Side-chain swaps in a minibinder against toxin HigB-1

HigB-1 is the toxin of a bacterial toxin-antitoxin pair. The site considered here was a patch of its helices and neighbouring loops, with a mixture of aromatic, aliphatic, polar and charged side chains.

Target sequence: MAIKSFSHKGLKKFYENGDESGLNSNHTNAIGKILDFIDGSHHPKDLKAIFQRKFSEKKGSGSGVYSIEVNGNWRITFQIVDDGAIFLDYLDYHGKKIKSR

Starting minibinder, 85 residues: MSSREVAEKIKKIHAEEAKNYSPDNSQMILIGSVIEQILKDKEATDEEIFKSLKRLYLMIKRQAPKLAEKLRKSELGDFIKKLEQ

Backbone model:
Amino acid sequence: MAIKSFSHKGLKKFYENGDESGLNSNHTNAIGKILDFIDGSHHPKDLKAIFQRKFSEKKGSGSGVYSIEVNGNWRITFQIVDDGAIFLDYLDYHGKKIKSR
Amino acid sequence: MSSREVAEKIKKIHAEEAKNYSPDNSQMILIGSVIEQILKDKEATDEEIFKSLKRLYLMIKRQAPKLAEKLRKSELGDFIKKLEQ
């Protein structure tokens, strides 16, 4: 599916140009593979099949908000609307309390 | 050589290399899917296709290093060098 927008500038630079300067270099291979499969997928179930336990839907089924584990506490989060992925972000969940949204 | 002509040649090289993999190899299926997405966009400009090929080559290096090497050593080698800049 088309990746249409990013909330994280370093992730955007990496996706568009291979520019790793805004990301942790230890994560960039894993991040790249996650972005590759988002790009090539047609439906969230394709990502679930690939990533298994690392893939989850946030805040209940049908929310349209998804998370994929990069490394331990680090996640790529995104929404799927129609046939595009939007608001791609890169977050550290370690020790952090997440609001219900 | 235009970026679209390069994409068509990458499709052929990918198809030949895929014969060395299981038909359900997820990496080769992924690469094939992205090649088709690039080629289906008949209104894309040469520059837009070039940017897409740059992302495709980065994907190939991560997912299928042997295919990346094959592309680098093929008639596309000079074009691949431009993608690496």

Every structure and binding effect below was predicted by computation, and none was measured in a laboratory. The binder faced the site with its second helix, which included positions 26 to 37, and its third, which included positions 49 to 63. Each candidate was made from the running best, initially the starting design, and its swaps were carried forward only where stated.

The first candidate carried p.Gln63Lys. Binder Gln63 had formed a hydrogen bond with target Asp36. Set against the running best, its predicted binding was far inferior. No reliable bound arrangement emerged. Lysine might seem a natural partner for aspartate, but target Lys33 lay nearby and may have repelled it.

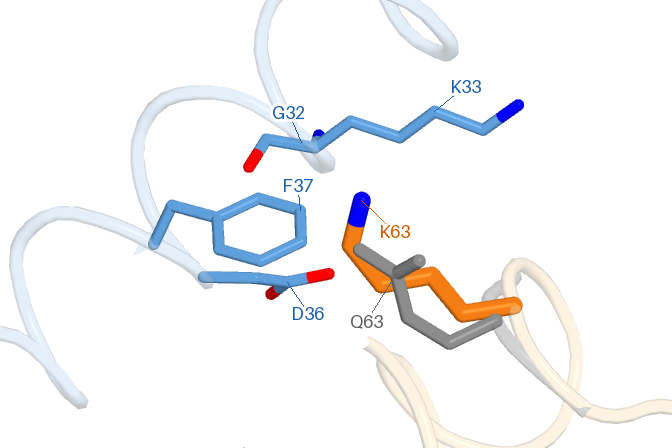
The p.Gln63Lys swap overlaid on the earlier pose, with the old side chain gray, the new one orange, and target Gly32, Lys33, Asp36 and Phe37 blue. In every panel, a dashed line is a polar contact in that particular model; the text goes by what most predictions agree on, which may be fewer bonds.

Next came p.Leu30Phe + p.Lys54Leu + p.Gln63Val. Binder Leu30 had rested against target Asp36 and Phe37, Lys54 had grazed target Asn17, and Gln63 had bonded to target Asp36. Predicted affinity was greatly reduced. The binder could not be placed with confidence. Valine cannot make a side-chain hydrogen bond, and phenylalanine may have been too bulky, but the three effects could not be separated.

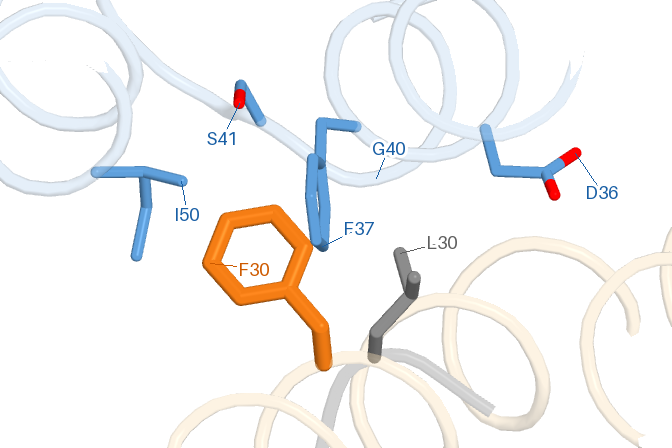
The p.Leu30Phe swap beside target Asp36, Phe37, Gly40, Ser41 and Ile50.

In p.Ser26Pro + p.Ser33Asn, two serines of the second helix were replaced. Ser26 had only brushed target Phe37 and Ile50, as Ser33 had target Gly40 and His42. Modelled binding improved greatly, and this became the running best. Pro26 packed against target Phe37 and Ile50, while Asn33 lay against target Gly40 and hydrogen-bonded to its backbone. Proline's nonpolar ring probably suited the hydrophobic pair, and asparagine reaches farther than serine, though neither swap was tested alone.

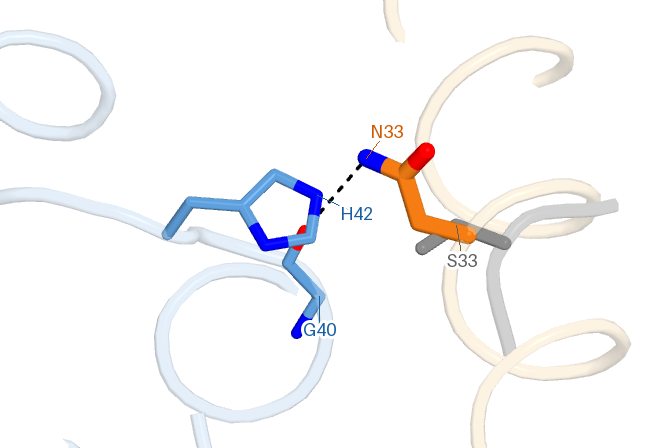
The p.Ser33Asn swap beside target Gly40 and His42.

The fourth candidate was p.Leu30Phe + p.Arg62Lys. Binder Leu30 now touched target Asp36, Phe37 and Gly40, while Arg62 lay over target Gly32 and formed a salt bridge with Asp36. Should the binder carry both swaps, its affinity was predicted to fall steeply. Its position on the target became uncertain. Crowding by the aromatic ring, the shorter reach of lysine, or both could have been responsible.

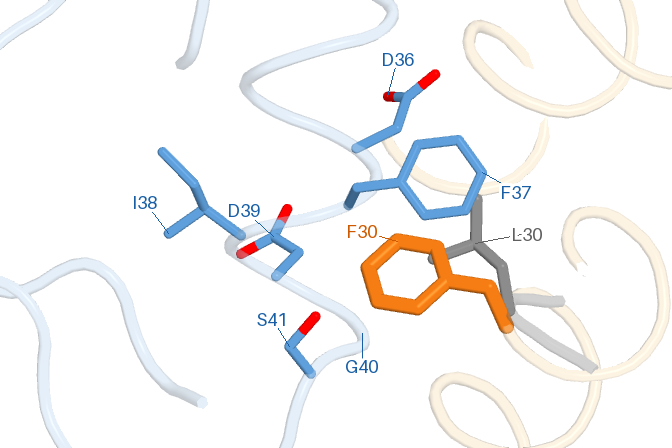
The p.Leu30Phe swap overlaid on the earlier pose, with target Asp36 through Ser41.

The combination p.Leu30Met + p.Asn33Glu + p.Arg62Glu changed the same two binder positions and the asparagine bonded to target Gly40. Carrying these, the binder was predicted to bind far worse than the running best. There was no trustworthy complex to inspect. Charge reversal at 62 would plausibly turn attraction to target Asp36 into repulsion, although the other swaps may have contributed.

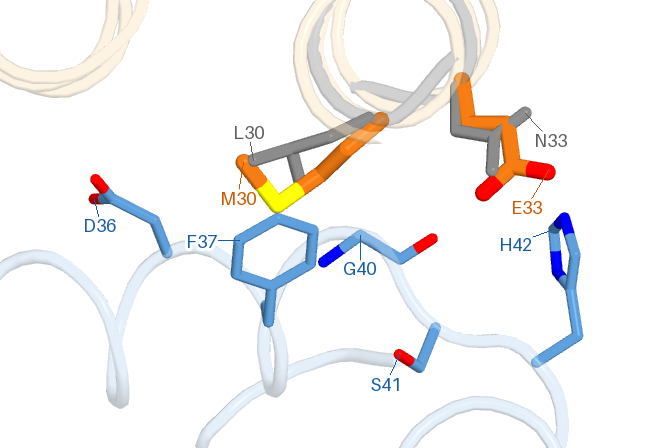
The p.Leu30Met + p.Asn33Glu swaps overlaid on the earlier pose, with target Asp36, Phe37, Gly40, Ser41 and His42.

Then came p.Gln27Ser + p.Met59Ile + p.Gln63Phe. Binder Gln27 had lightly touched target Phe37, while Met59 packed against target Asp36 and Gln63 bonded to it. Compared with the running best, computed binding was much inferior. The new contacts could not be established. Phenylalanine offers an aspartate no conventional hydrogen bond, and branched isoleucine may have fitted less well than flexible methionine.

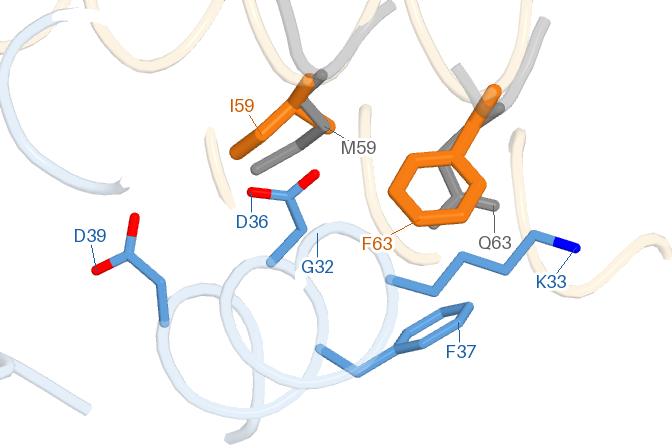
The p.Met59Ile + p.Gln63Phe swaps beside target Gly32, Lys33, Asp36, Phe37 and Asp39.

The seventh candidate, p.Leu30Val + p.Asn33Gln, shortened the leucine lying against target Asp36, Phe37 and Gly40, and lengthened the amide bonded to target Gly40. Predicted affinity was essentially unchanged, so the running best stayed. Val30 still met target Phe37 and Gly40 but no longer Asp36, and Gln33 touched target Gly40 without the hydrogen bond. Those two lost interactions seemed dispensable here, perhaps because both side chains kept their chemical character.

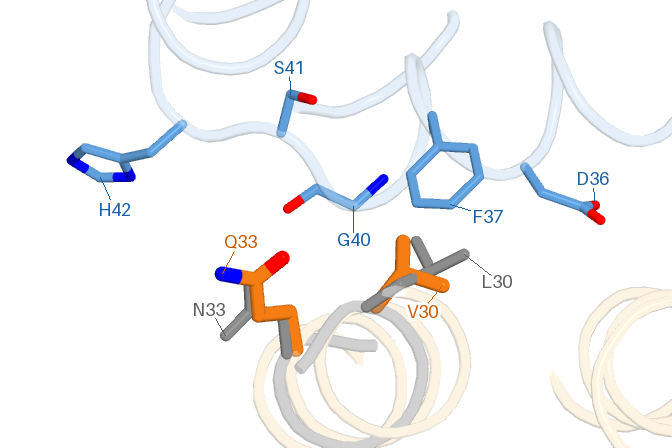
The p.Leu30Val + p.Asn33Gln swaps beside target Asp36, Phe37, Gly40, Ser41 and His42.

With p.Pro26Leu + p.Leu30Arg, both binder residues packed against target Phe37 were changed, the proline having also covered target Ile50. Modelled binding deteriorated sharply. No convincing docked position was found. Arginine may have forced a long, charged group into a space suited to a compact nonpolar one, and leucine may not have matched the shape of proline's ring.

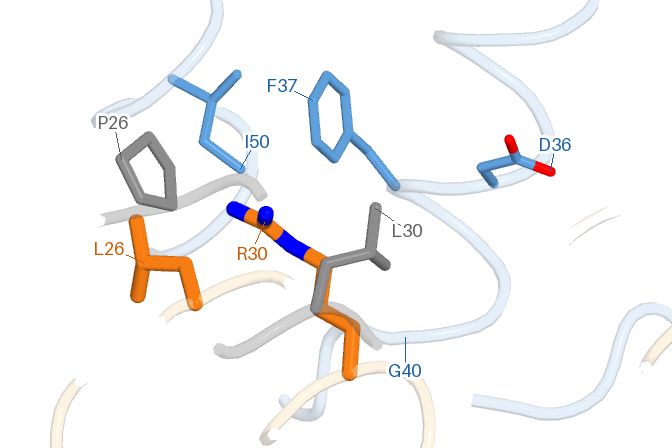
The p.Pro26Leu + p.Leu30Arg swaps beside target Asp36, Phe37, Gly40 and Ile50.

The single swap p.Arg62Gln replaced the arginine that covered target Gly32 and paired with target Asp36. Should the binder carry it, affinity was expected to drop a long way. The bound geometry was left unresolved. Glutamine is polar but neutral and shorter, so loss of the salt bridge was a likely cause.

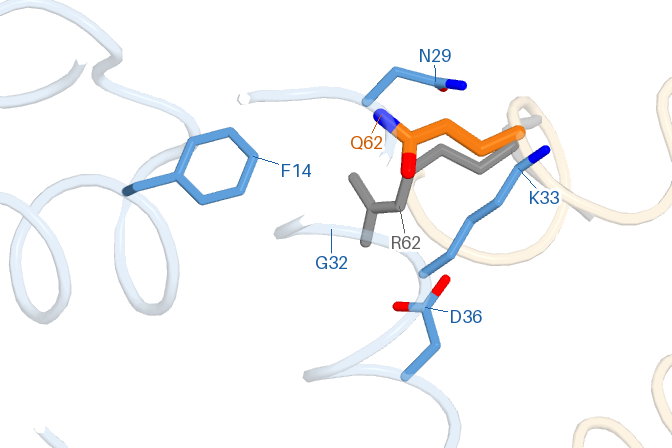
The p.Arg62Gln swap overlaid on the earlier pose, with target Phe14, Asn29, Gly32, Lys33 and Asp36.

The tenth candidate was p.Gln27Met + p.Val34Asn + p.Gln63Asp. Binder Gln27 had grazed target Phe37, Val34 had leaned on target Asp39, and Gln63 had bonded to target Asp36. With these swaps, the binder was predicted to bind much worse than the running best. No dependable pose resulted. A short acidic side chain beside target Asp36 may have been repelled, but the changes at 27 and 34 could also have mattered.

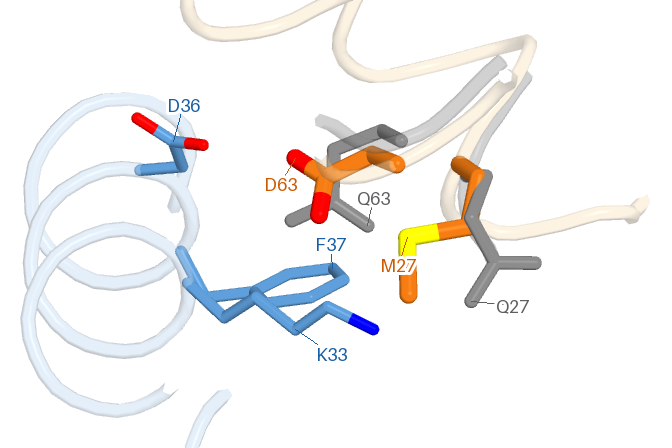
The p.Gln27Met + p.Gln63Asp swaps beside target Lys33, Asp36 and Phe37.

In p.Asn33Leu + p.Met59Arg, the old asparagine had bonded to the backbone of target Gly40, and the methionine had rested on target Asp36. Set against the running best, this variant's predicted binding was far inferior. Its placement was too uncertain to explain why. Possibly leucine suited the polar backbone poorly, or a new arginine between binder Arg55 and Arg62 concentrated too much positive charge.

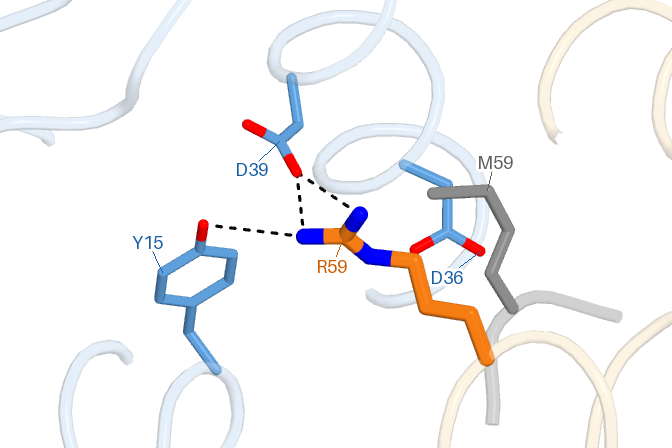
The p.Met59Arg swap beside target Tyr15, Asp36 and Asp39.

The single swap p.Leu30Ile moved the branch point of the side chain touching target Asp36, Phe37 and Gly40. Predicted affinity improved, and Ile30 entered the running best. It met the same three target residues, so the contacts alone did not explain the gain. Isoleucine may simply have fitted more snugly while keeping leucine's size and nonpolar character.

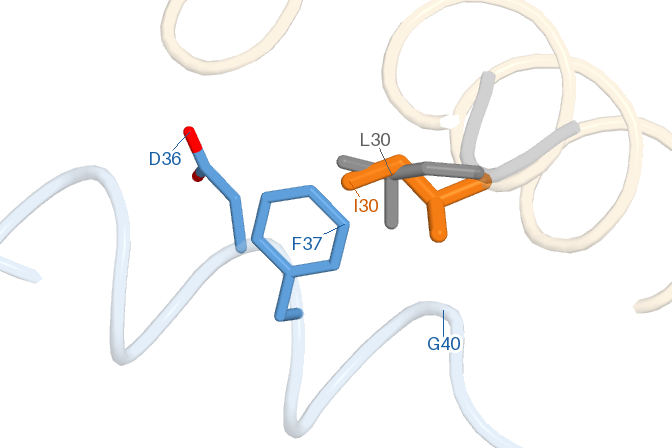
The p.Leu30Ile swap beside target Asp36, Phe37 and Gly40.

The next candidate, p.Ile30Gly + p.Asn33Leu + p.Arg55Met, changed that isoleucine and two polar residues. Binder Asn33 had bonded to target Gly40 and touched His42, while binder Arg55 had hydrogen-bonded to target Tyr15 and packed against it and Glu16. Computed binding deteriorated severely. The complex could not be modelled reliably. Glycine removes side-chain packing and tends to loosen helices, and the other swaps removed hydrogen-bonding groups, so any of the three may have contributed.

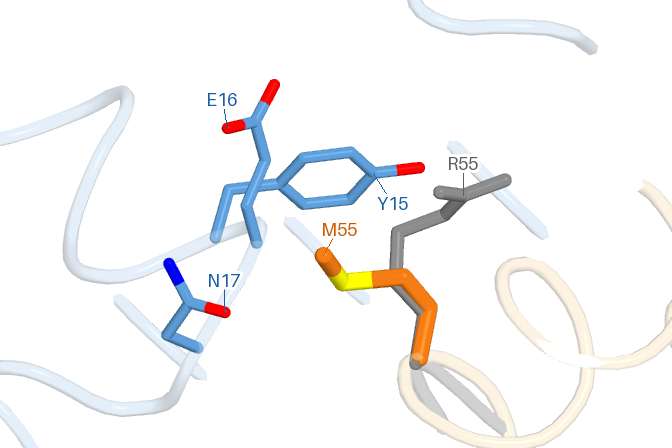
The p.Arg55Met swap overlaid on the earlier pose, with target Tyr15, Glu16 and Asn17.

In p.Lys12Ser + p.Gln37Arg + p.Ile49Val, binder Gln37 had hydrogen-bonded to the backbone of target Asp39. Neither Lys12, in the binder's first helix, nor Ile49 had touched the target consistently. Should the binder carry all three, its affinity was predicted to rise, and this became the running best. Arg37 kept the backbone bond, added a salt bridge with target Asp39 and rested against target Ala2. Ser12 and Val49 made no lasting contact, while binder Asn33 and Val34 lost their packing against target Gly40 and Asp39, respectively. The new charge pair was a plausible explanation, but no variant isolated it.

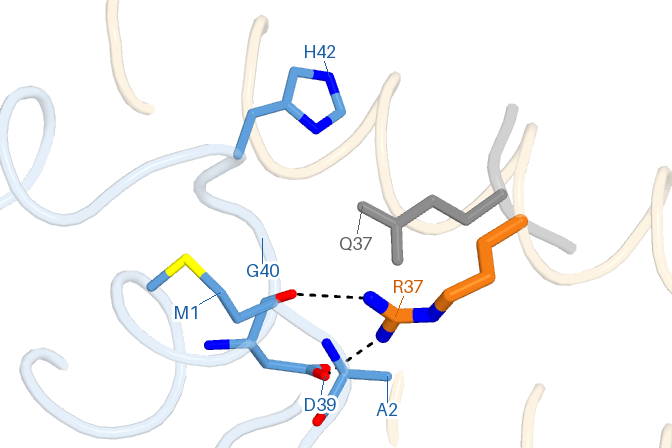
The p.Gln37Arg swap beside target Met1, Ala2, Asp39, Gly40 and His42.

The swap p.Arg62Trp put an aromatic side chain where arginine had covered target Gly32 and paired with Asp36. Carrying it, the binder was predicted to bind far worse than the running best. Trp62 spread over target Phe14, Thr28, Asn29 and Gly32. Elsewhere, binder Met59 gained contact with target Asp39, and Arg55 lost contact with target Glu16. Broader packing apparently could not replace the salt bridge.

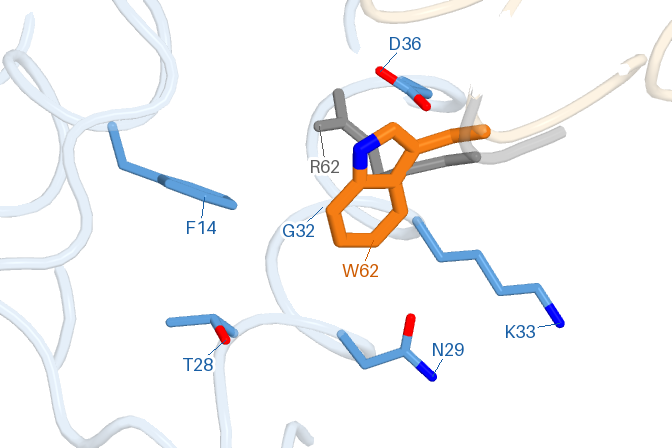
The p.Arg62Trp swap beside target Phe14, Thr28, Asn29, Gly32, Lys33 and Asp36.

The pair p.Ser12Lys + p.Gln63Glu restored a lysine away from the interface and replaced the glutamine that lay against and bonded to target Asp36. Predicted affinity was about unchanged, and the running best stayed. Glu63 still touched target Asp36, now a like charge, but formed a salt bridge with target Lys33. Binder Val34 and Met59 gained packing against target Asp39, and Leu58 against target Gly18. Attraction and repulsion may have roughly cancelled, a balance the shorter aspartate perhaps could not reach.

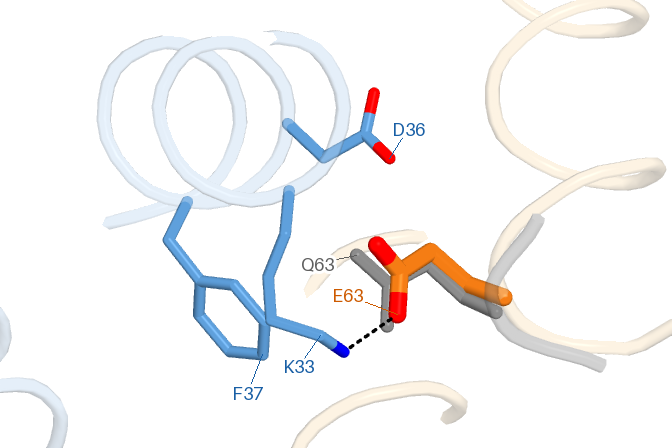
The p.Gln63Glu swap beside target Lys33, Asp36 and Phe37.

In p.Pro26Lys + p.Arg62Lys, lysines replaced the proline on target Phe37 and Ile50 and the arginine at target Gly32 and Asp36. Modelled binding deteriorated greatly. Yet both lysines kept those partners, including the salt bridge, while binder Met59 gained target Asp39 and Arg55 lost target Glu16. These contacts did not explain so large a fall. Lysine may have been a poor substitute for arginine's flat guanidinium group, or costly beside the hydrophobic patch.

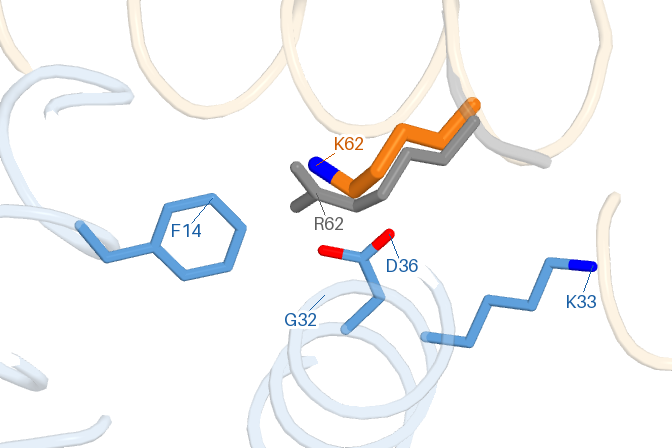
The p.Arg62Lys swap beside target Phe14, Gly32, Lys33 and Asp36.

The best design overall was the fourteenth candidate, which differed from the start by p.Lys12Ser + p.Ser26Pro + p.Leu30Ile + p.Ser33Asn + p.Gln37Arg + p.Ile49Val. It was predicted to bind far better than the start, with a confidently modelled interface.

Final sequence: MSSREVAEKIKSIHAEEAKNYSPDNPQMIIIGNVIERILKDKEATDEEVFKSLKRLYLMIKRQAPKLAEKLRKSELGDFIKKLEQ

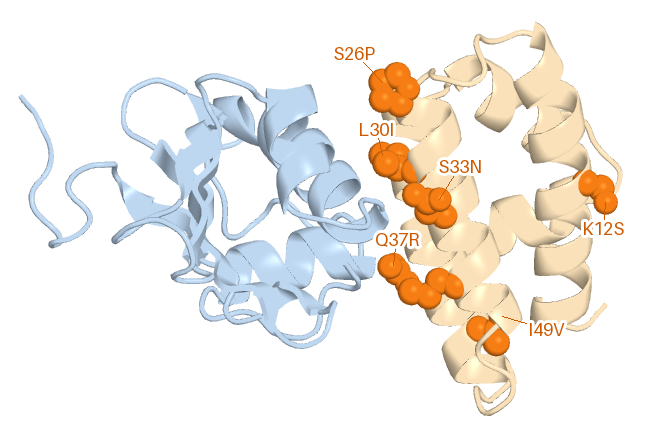
The whole final complex, with the target pale blue, the binder pale orange, and side chains that differ from the start as orange spheres.

Taken together, the predictions favored a third helix that surrounded target Asp36 with a salt bridge from Arg62, a hydrogen bond from Gln63 and packing from Met59. Single swaps showed that binder positions 62 and 63 mattered: every candidate lacking Arg62 fared far worse, while position 63 accepted glutamate but not lysine. Support for Met59, and for Arg55 against target Tyr15 and Glu16, was weaker because they changed only alongside other residues.

On the second helix, the predictions favored compact nonpolar side chains against target Phe37, with isoleucine preferred to leucine at 30 and proline at 26 also covering target Ile50. Further along, the best design used Asn33 to bond to target His42 and the Gly40 backbone, and Arg37 to pair with target Asp39, although the choices at 26, 33 and 37 were all judged in combinations. The predictions argued for avoiding any replacement of Arg62, a positive charge at 63 and, less certainly, an aromatic residue, a charged residue or glycine at 30.